# Fitting a minibinder to a DUF1801 protein

An exposed tryptophan, a few aliphatic side chains and a scattering of arginines and lysines pose a mixed chemical problem. Covering nonpolar surface is favorable, but stripping water from a charge is costly unless a polar partner replaces it. A 71-residue minibinder faced such a site, built from strands and loops, on a DUF1801 domain-containing protein from Microbacteriaceae. Every verdict on binding came from a predicted interface, so structures and outcomes alike were computed rather than measured.

Target sequence: MVEASSFERSNPMTDATTPVPASPDVDRYLAGLAPEQGGPLSRLCGGIRGIAPAGTIENIKWNGPNYALDGTDRVTLGIDPRGKVRVVMHRGVKIVDAEGFSFDDDTGLVRWAAADRGVITLPADEIDRHLASIVSLIDRWLRL

Starting binder: MNLIKLFERTVKLRSGKTATVTVYLDKDNDENMRYYHIKSDDSGKTGGIYISKSDVENLDDLLIFLAEVML

Structure prediction before any mutation:
């Protein structure tokens, strides 16, 4: 009896190819922003939705879009008091042992506050220029 | 912005540096929101963020987190 695996040869099936369902709360948040912030942040959320692993949950945390995996918040977006877009890559608020933790980042965009806590802060009008780099970095971050 | 100070904490970061976090009620915002103002005691840099009360599970962990990522 031959196993039928033809779908694997023509369409590599992983959970990574299934987009994260959009949160209505996040869409409402994005629609409420000024267009110059809402546009870029919506494109960033769209990028994350397209690459995040299966099981990633999009919701609102800290008054901004959040992406959680396995019950732990991993990427949290927002607008800082100066109106800039903030992207926080983390492993939740609870401190966890970072012994042996490493993550290779060659973007030049991230301030690493700890080995497992990185922050991108950019004017909203600079997000699109870096969009592919940010989404690629988040893709690797979420698959740790 | 109409802020009422609720409390203030000094926290020690994993780096050994310290920061002062002040938590406010903003009378012009949703009653469930709190404004967290963070000031590095070492550099004087500041940051701030609104966080819903329902998003706070452990205050001590949160204050260190904010001091690391919101400055």
């Amino acid at each position: 009896m031959v196993e039928a695996s033809s779908f694997e040869r023509s369409n590599p099936m992983t959970d990574a190819t299934t987009p994260v369902p959009a949160s209505p709360d996040v869409d409402r948040y994005l629609a409420g922003l000024a267009p110059e912030q809402g546009g870029p942040l919506s494109r960033l959320c769209g990028g994350i939705r397209g690459i995040a692993p299966a099981g990633t949950i999009e919701n609102i945390k800290w008054n901004g879009p959040n992406y959680a995996l396995d019950g732990t918040d991993r990427v949290t977006l927002g607008i800082d008091p100066r109106g800039k877009v903030r992207v926080v890559m983390h492993r939740g608020v609870k401190i966890v042992d970072a012994e042996g933790f490493s993550f290779d980042d060659d973007t030049g965009l991230v301030r690493w506050a700890a080995a497992d806590r990185g922050v991108i802060t950019l004017p909203a009008d600079e997000i699109d220029r870096h969009l592919a780099s940010i989404v690629s970095l988040i893709d690797r971050w979420l698959r740790l | 912005m109409n802020l009422i100070k609720l409390f203030e904490r000094t926290v020690k970061l994993r780096s050994g540096k310290t920061a002062t976090v002040t938590v406010y009620l903003d009378k012009d915002n949703d009653e469930n929101m709190r404004y967290y103002h963070i000031k590095s005691d070492d550099s004087g840099k500041t940051g701030g963020i609104y966080i819903s009360k329902s998003d706070v599970e452990n205050l001590d962990d949160l204050l260190i987190f904010l001091a690391e990522v919101m400055l």

The starting binder met the target mainly through its helix, its fourth strand and nearby loops. It served as the first running best, and each variant was built on the running best and compared with it.

## Variant 1

R14Y/Y50Q/D55Y/V69F brought a large predicted loss in complex formation. Binder R14 had formed a salt bridge with target D116, binder D55 had hydrogen-bonded to the backbone of target W62, and binder V69 had touched target V88, R117 and V119. Aromatic rings may have disrupted the polar links or crowded the helix, but no reliable pose emerged to show how.

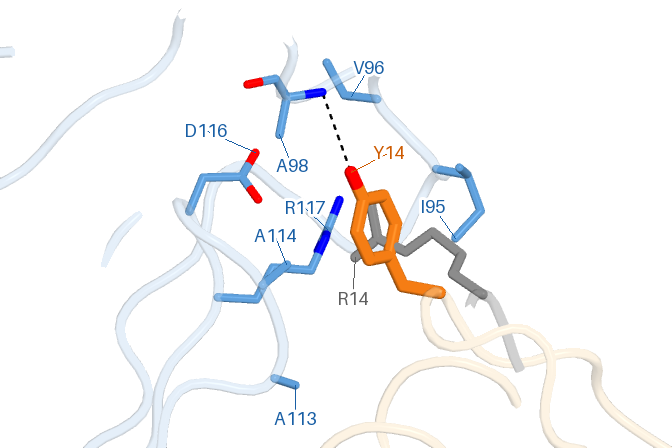
Binder edit R14Y near target I95, D116 and R117, with the old side chain gray, the new one orange and target residues blue. Here and below, any dashes link polar atoms that lie close in one sampled model; the text counts only contacts that most of the models share.

## Variant 2

T46K/I49K/D61G/E68V seemed to diminish predicted affinity sharply. Binder I49 had rested on target W62, and binder E68 had paired with target R117. The new complex could not be modelled with confidence, though adding lysines while removing carboxylates plausibly worked against such a basic site.

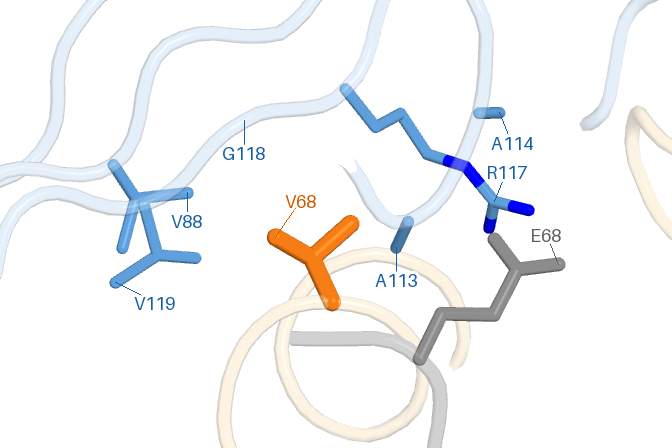
Binder edit E68V near target A113, A114 and R117.

## Variant 3

Our model suggested that D61F/L62I/M70K/L71W severely hindered recognition of the target. Binder D61 had lain against target V93 and K94, and binder M70 against target W62 and R86. Losing an acid near lysine and adding a positive charge near arginine could both have hurt, but the binder's placement was uncertain.

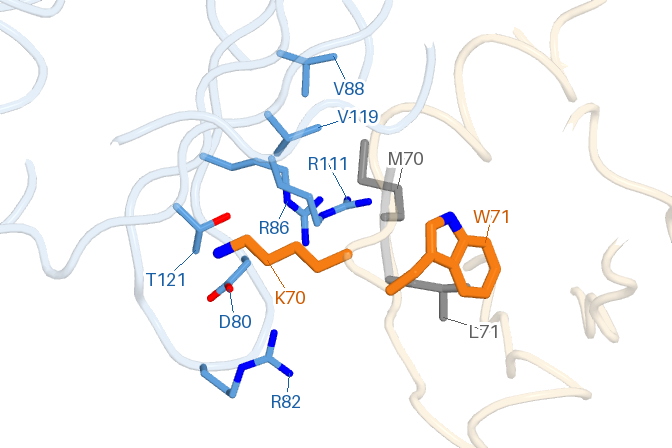
Binder edits M70K/L71W, laid onto the earlier design's pose, near target R86, V88 and R111.

## Variant 4

For M33V/M70D, the computed consequence for complex formation was a large loss. Binder D70 formed a salt bridge with target R86 but gave up methionine's packing on target W62. Binder position 33 also lost target N63, and binder V69 lost target R117. The new ion pair apparently could not repay the missing packing.

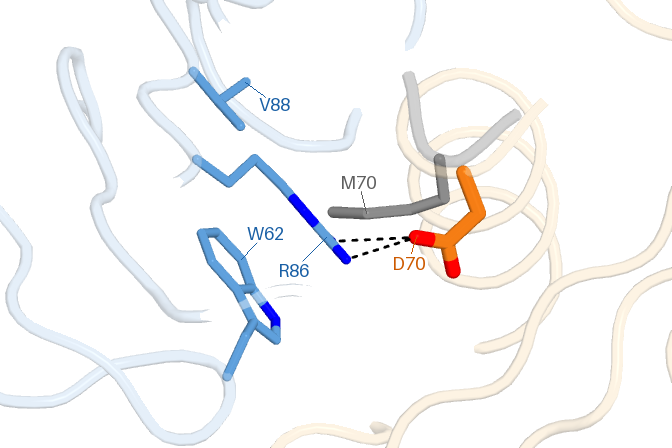
Binder edit M70D beside target W62, R86 and V88.

## Variant 5

L62F/F65I/L71Y appeared to weaken modelled affinity greatly. Binder F65 had nestled among target W62, H90, G92, V93 and R117. A shorter, branched isoleucine might not span that space, although with no dependable pose and other edits present, this remained an inference.

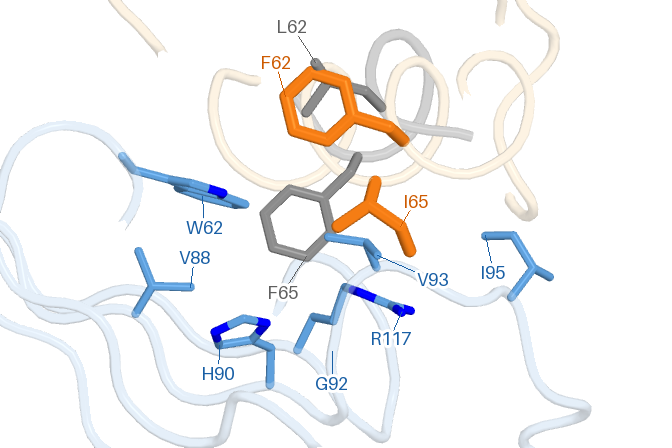
Binder edits F65I/L62F near target W62, H90, V93 and R117.

## Variant 6

The model indicated that R14T/G48F/D55L/L71E strongly impaired recognition. Threonine could not reproduce binder R14's salt bridge to target D116, nor leucine the hydrogen bond from binder D55's side chain to the backbone of target W62. Either loss may have mattered, but the variant's contacts remained unresolved.

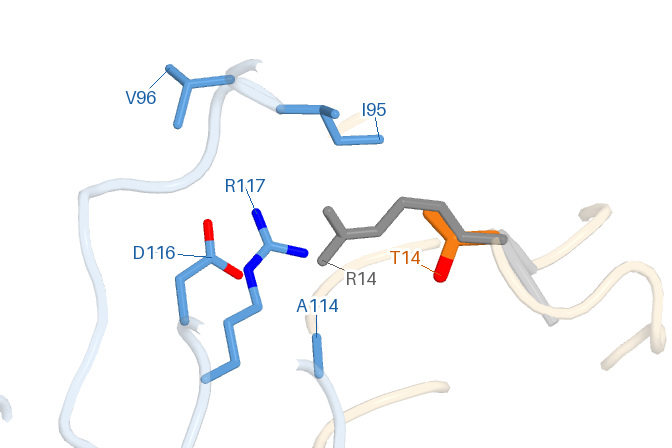
Binder edit R14T, superimposed on the earlier pose, near target I95, A114 and D116.

## Variant 7

D30P/M70F led to a predicted loss in complex formation. Binder F70 packed against target W62 and R86, as methionine had, while binder position 30 made no lasting target contact before or after. The contacts did not explain the decline.

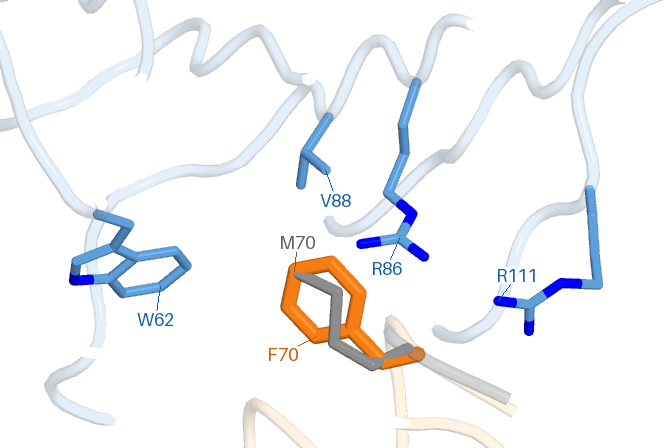
Binder edit M70F beside target W62, R86 and V88.

## Variant 8

R9K/R14K/L62E/M70F seemed to lower expected affinity steeply. The lysines preserved charge, whereas glutamate introduced a carboxylate where binder L62 had touched target V93. Burying charge against valine would be costly, but there was no trustworthy pose in which to check that explanation.

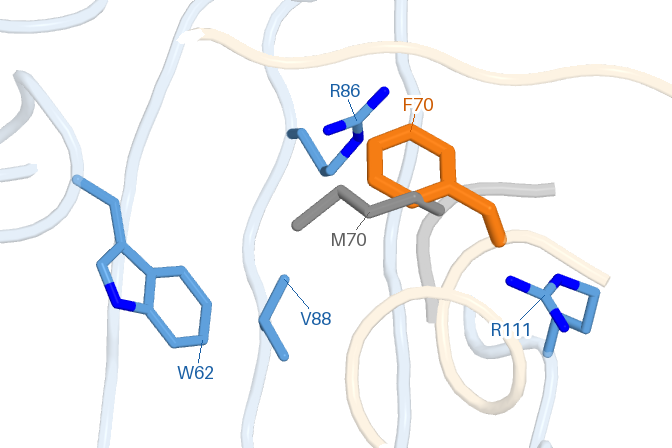
Binder edit M70F, placed on the earlier pose, near target W62, R86 and R111.

## Variant 9

Our model suggested that I51L/D61N hindered recognition. Binder L51 still touched target W62, and binder N61 kept target K94 but lost V93. Binder L62 and I64 also lost their packing on target V93 and I95, respectively. Even conservative edits had apparently loosened the fit between the helix and this target loop.

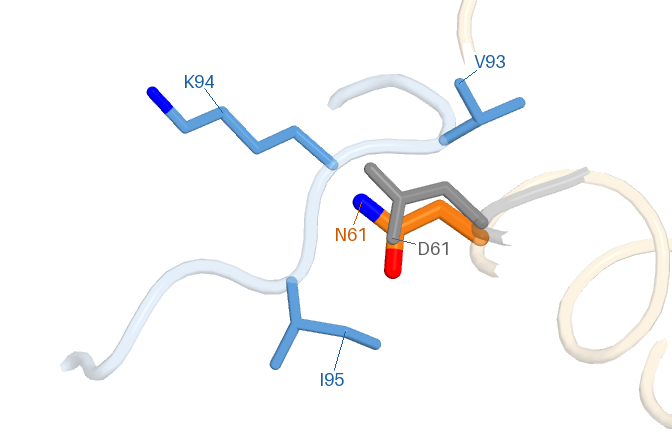
Binder edit D61N beside target V93, K94 and I95.

## Variant 10

I49E/D55G/L62V/L71Y carried a heavy predicted cost to complex formation. Binder I49 and D55 had both rested against target W62. Glutamate offered a poorer nonpolar partner and glycine no side chain, so the tryptophan may have lost much of its cover. The modelling found no convincing arrangement of the two proteins.

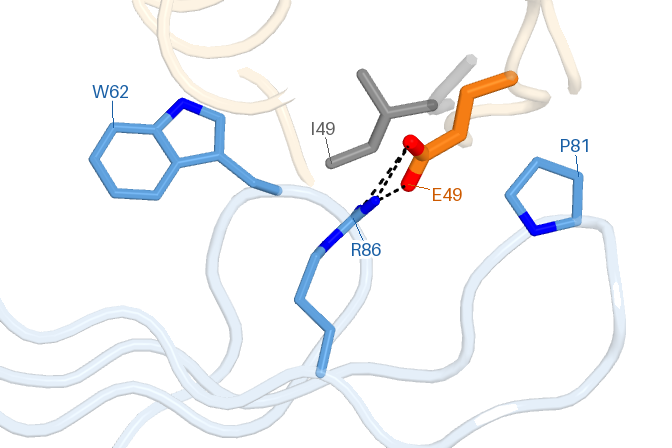
Binder edit I49E near target W62, P81 and R86.

## Variant 11

G48V/D55Q/E68D/M70D appeared to diminish computed affinity drastically. Binder D68 and D70 made salt bridges with target R117 and R86, respectively, but the pose shifted. Binder Q55 had no steady partner, binder I49 left target W62, and binder L62 left target V93. Matching charges seemed insufficient when the surrounding fit changed.

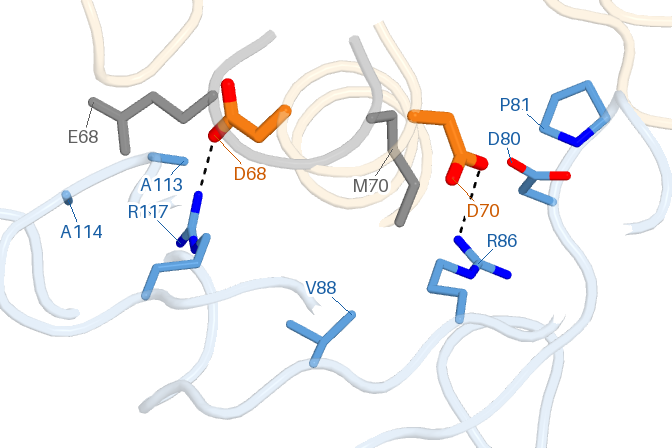
Binder edits E68D/M70D near target P81, R86 and R117.

## Variant 12

In the model, D61E/F65R/E68I badly hindered recognition. Arginine put a positive charge where binder F65's ring had packed beside target R117, while isoleucine removed the binder carboxylate that had paired with that residue. Repulsion was a plausible cause, although the bound geometry was uncertain.

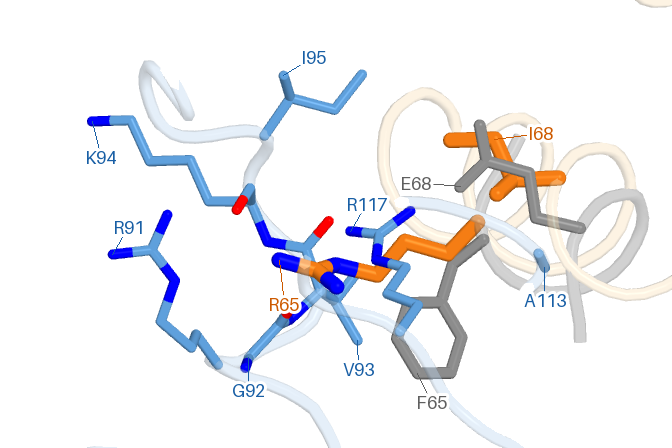
Binder edits F65R/E68I, overlaid on the earlier pose, near target V93, I95 and R117.

## Variant 13

With I49L/E68K/M70N, the predicted result for complex formation was a large loss. Binder E68's charge was reversed beside its former partner, target R117, and a short amide replaced the binder methionine that had touched target W62 and R86. Both were possible liabilities, and no credible pose was found.

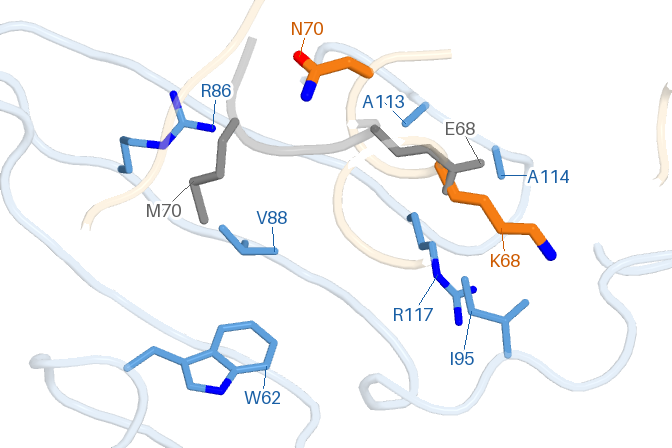
Binder edits E68K/M70N near target W62, R86 and R117.

## Variant 14

D30P/S52P/L62I seemed to enhance predicted affinity. Binder I62 kept leucine's contact with target V93 and also reached target W62, while the backbone of binder Y50 gained a hydrogen bond to target N63. Binder P52 only grazed the target and P30 had no steady contact, though proline can help by restricting the backbone. No edit could be credited alone, and all three passed into the new running best.

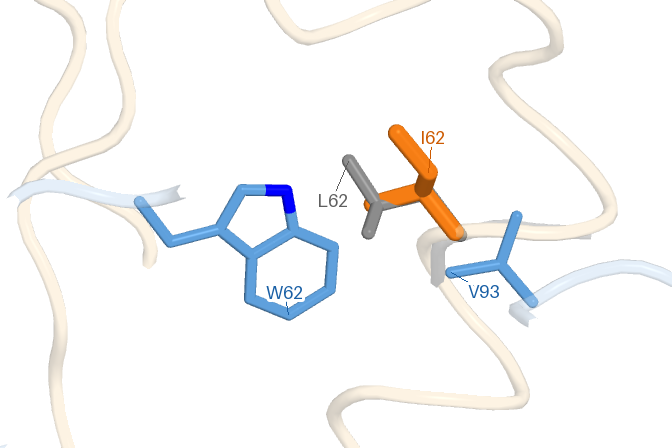
Binder edit L62I beside target W62 and V93.

## Variant 15

Our model suggested that I62F/F65W enhanced recognition. Binder F62 retained target W62 and V93. Binder W65 kept most of phenylalanine's neighbors and added a hydrogen bond to target H90, which a phenyl ring could not supply. Elsewhere, binder D55 gained packing on target K61, and binder V69 lost target V119. The larger rings may have filled this nonpolar patch more fully, and both were carried forward.

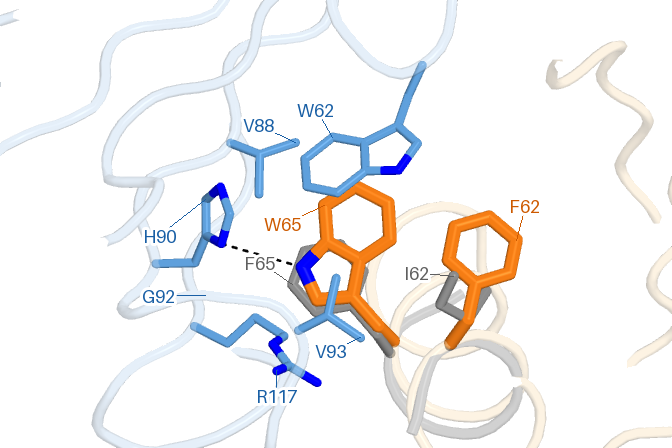
Binder edits F65W/I62F among target W62, H90, V93 and R117.

## Variant 16

R14E/Y50E/W65F/L71E produced a large computed loss in complex formation. Binder position 14 lost its salt bridge to target D116, and binder positions 50 and 65 lost hydrogen bonds to target N63 and H90, respectively. Phenylalanine had served at position 65 before, so the charge reversal near target D116 was a reasonable suspect, though it was not isolated.

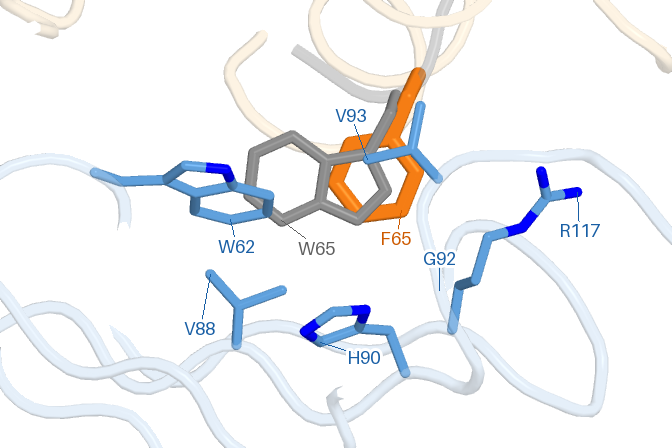
Binder edit W65F among target W62, V88, H90 and R117.

## Variant 17

Y50H/I64V/E68L appeared to reduce modelled affinity severely. Binder H50 and L68 preserved their backbone hydrogen bonds, and binder V64 still brushed target I95. Leucine, however, could not form a salt bridge with target R117, and binder R14 also lost its bridge to target D116. These neighboring ion pairs may have supported each other.

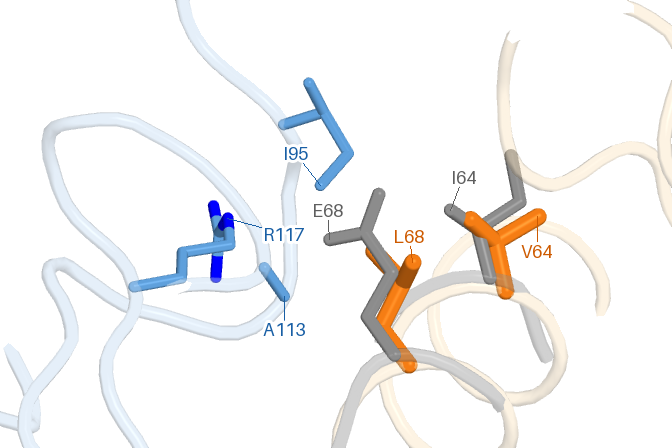
Binder edits E68L/I64V near target I95, A113 and R117.

## Variant 18

The model indicated that I38F/D41N/G48S/M70Y improved recognition. Binder Y70 packed against target R86, which methionine had only skimmed in the running best. Tyrosine suits arginine's flat guanidinium group, but the other edits, despite making no steady contacts, could have helped indirectly. Binder I49, N58 and D61 gained packing on target W62, K94 and I95, respectively, while binder W65 lost its hydrogen bond to target H90. All four edits joined the running best.

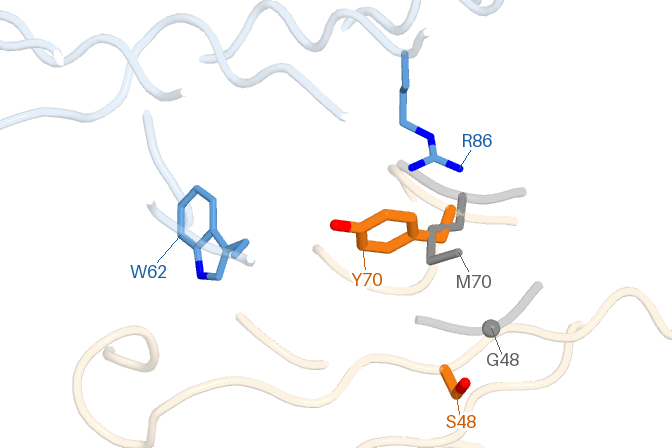
Binder edits M70Y/G48S near target W62 and R86.

## Variant 19

S15M/D55Y/D61L/E68S meant a large predicted loss in complex formation. Binder D55 and D61 had hydrogen-bonded to the target backbone at W62 and I95, and binder E68 had paired with target R117. Removing these carboxylates together probably freed the binder from its polar anchors, and it could no longer be placed reliably.

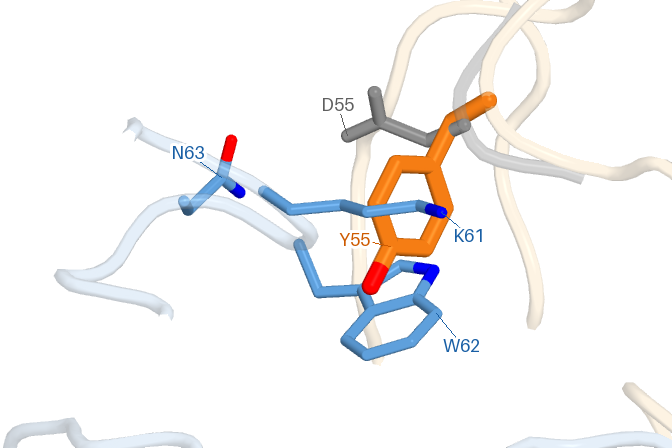
Binder edit D55Y, laid onto the earlier pose, beside target K61, W62 and N63.

## What the target wants from a binder

The overall best was variant 18, which differed from the start by D30P/I38F/D41N/G48S/S52P/L62F/F65W/M70Y. Its predicted binding was far better than the starting design's, and its interface was modelled with confidence.

Final binder: MNLIKLFERTVKLRSGKTATVTVYLDKDNPENMRYYHFKSNDSGKTGSIYIPKSDVENLDDFLIWLAEVYL

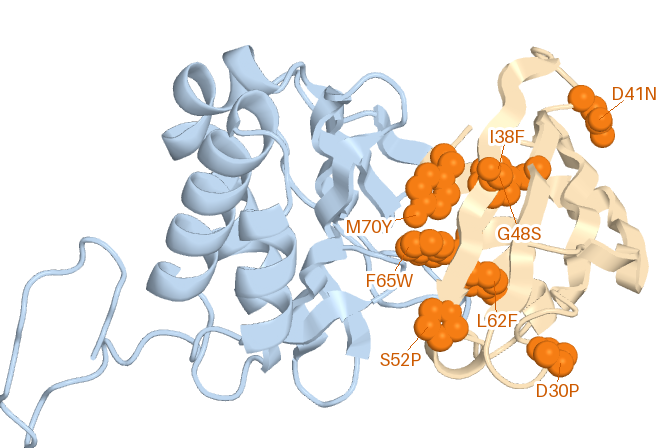
The whole final complex, with the target pale blue, the binder pale orange and side chains that differ from the start as orange spheres.

The predictions favored nonpolar cover for target W62, supplied by binder I49, I51, F62 and W65, with both aromatic residues also reaching target V93. Binder W65's hydrogen bond was absent from the best design, so its shape may have mattered more. Further along the binder helix, V69 met target V88 and Y70 met target R86. A ring at position 70 was no guarantee, since the variants with phenylalanine there fared worse.

Around this core, the predictions favored keeping binder R14 opposite target D116 and binder E68 opposite target R117, with aspartates at binder positions 55 and 61 to accept hydrogen bonds from the target backbone. The binder's own backbone engaged target N63 through Y50, and target R111 through E68 and V69.

They disfavored variants that removed or reversed those charges, put charge at binder positions 49, 62 or 65, or traded packing at position 70 for a salt bridge. Because edits always came in groups, these preferences were firmer as a pattern than at any single position: a well-filled nonpolar center with matched polar partners at its rim.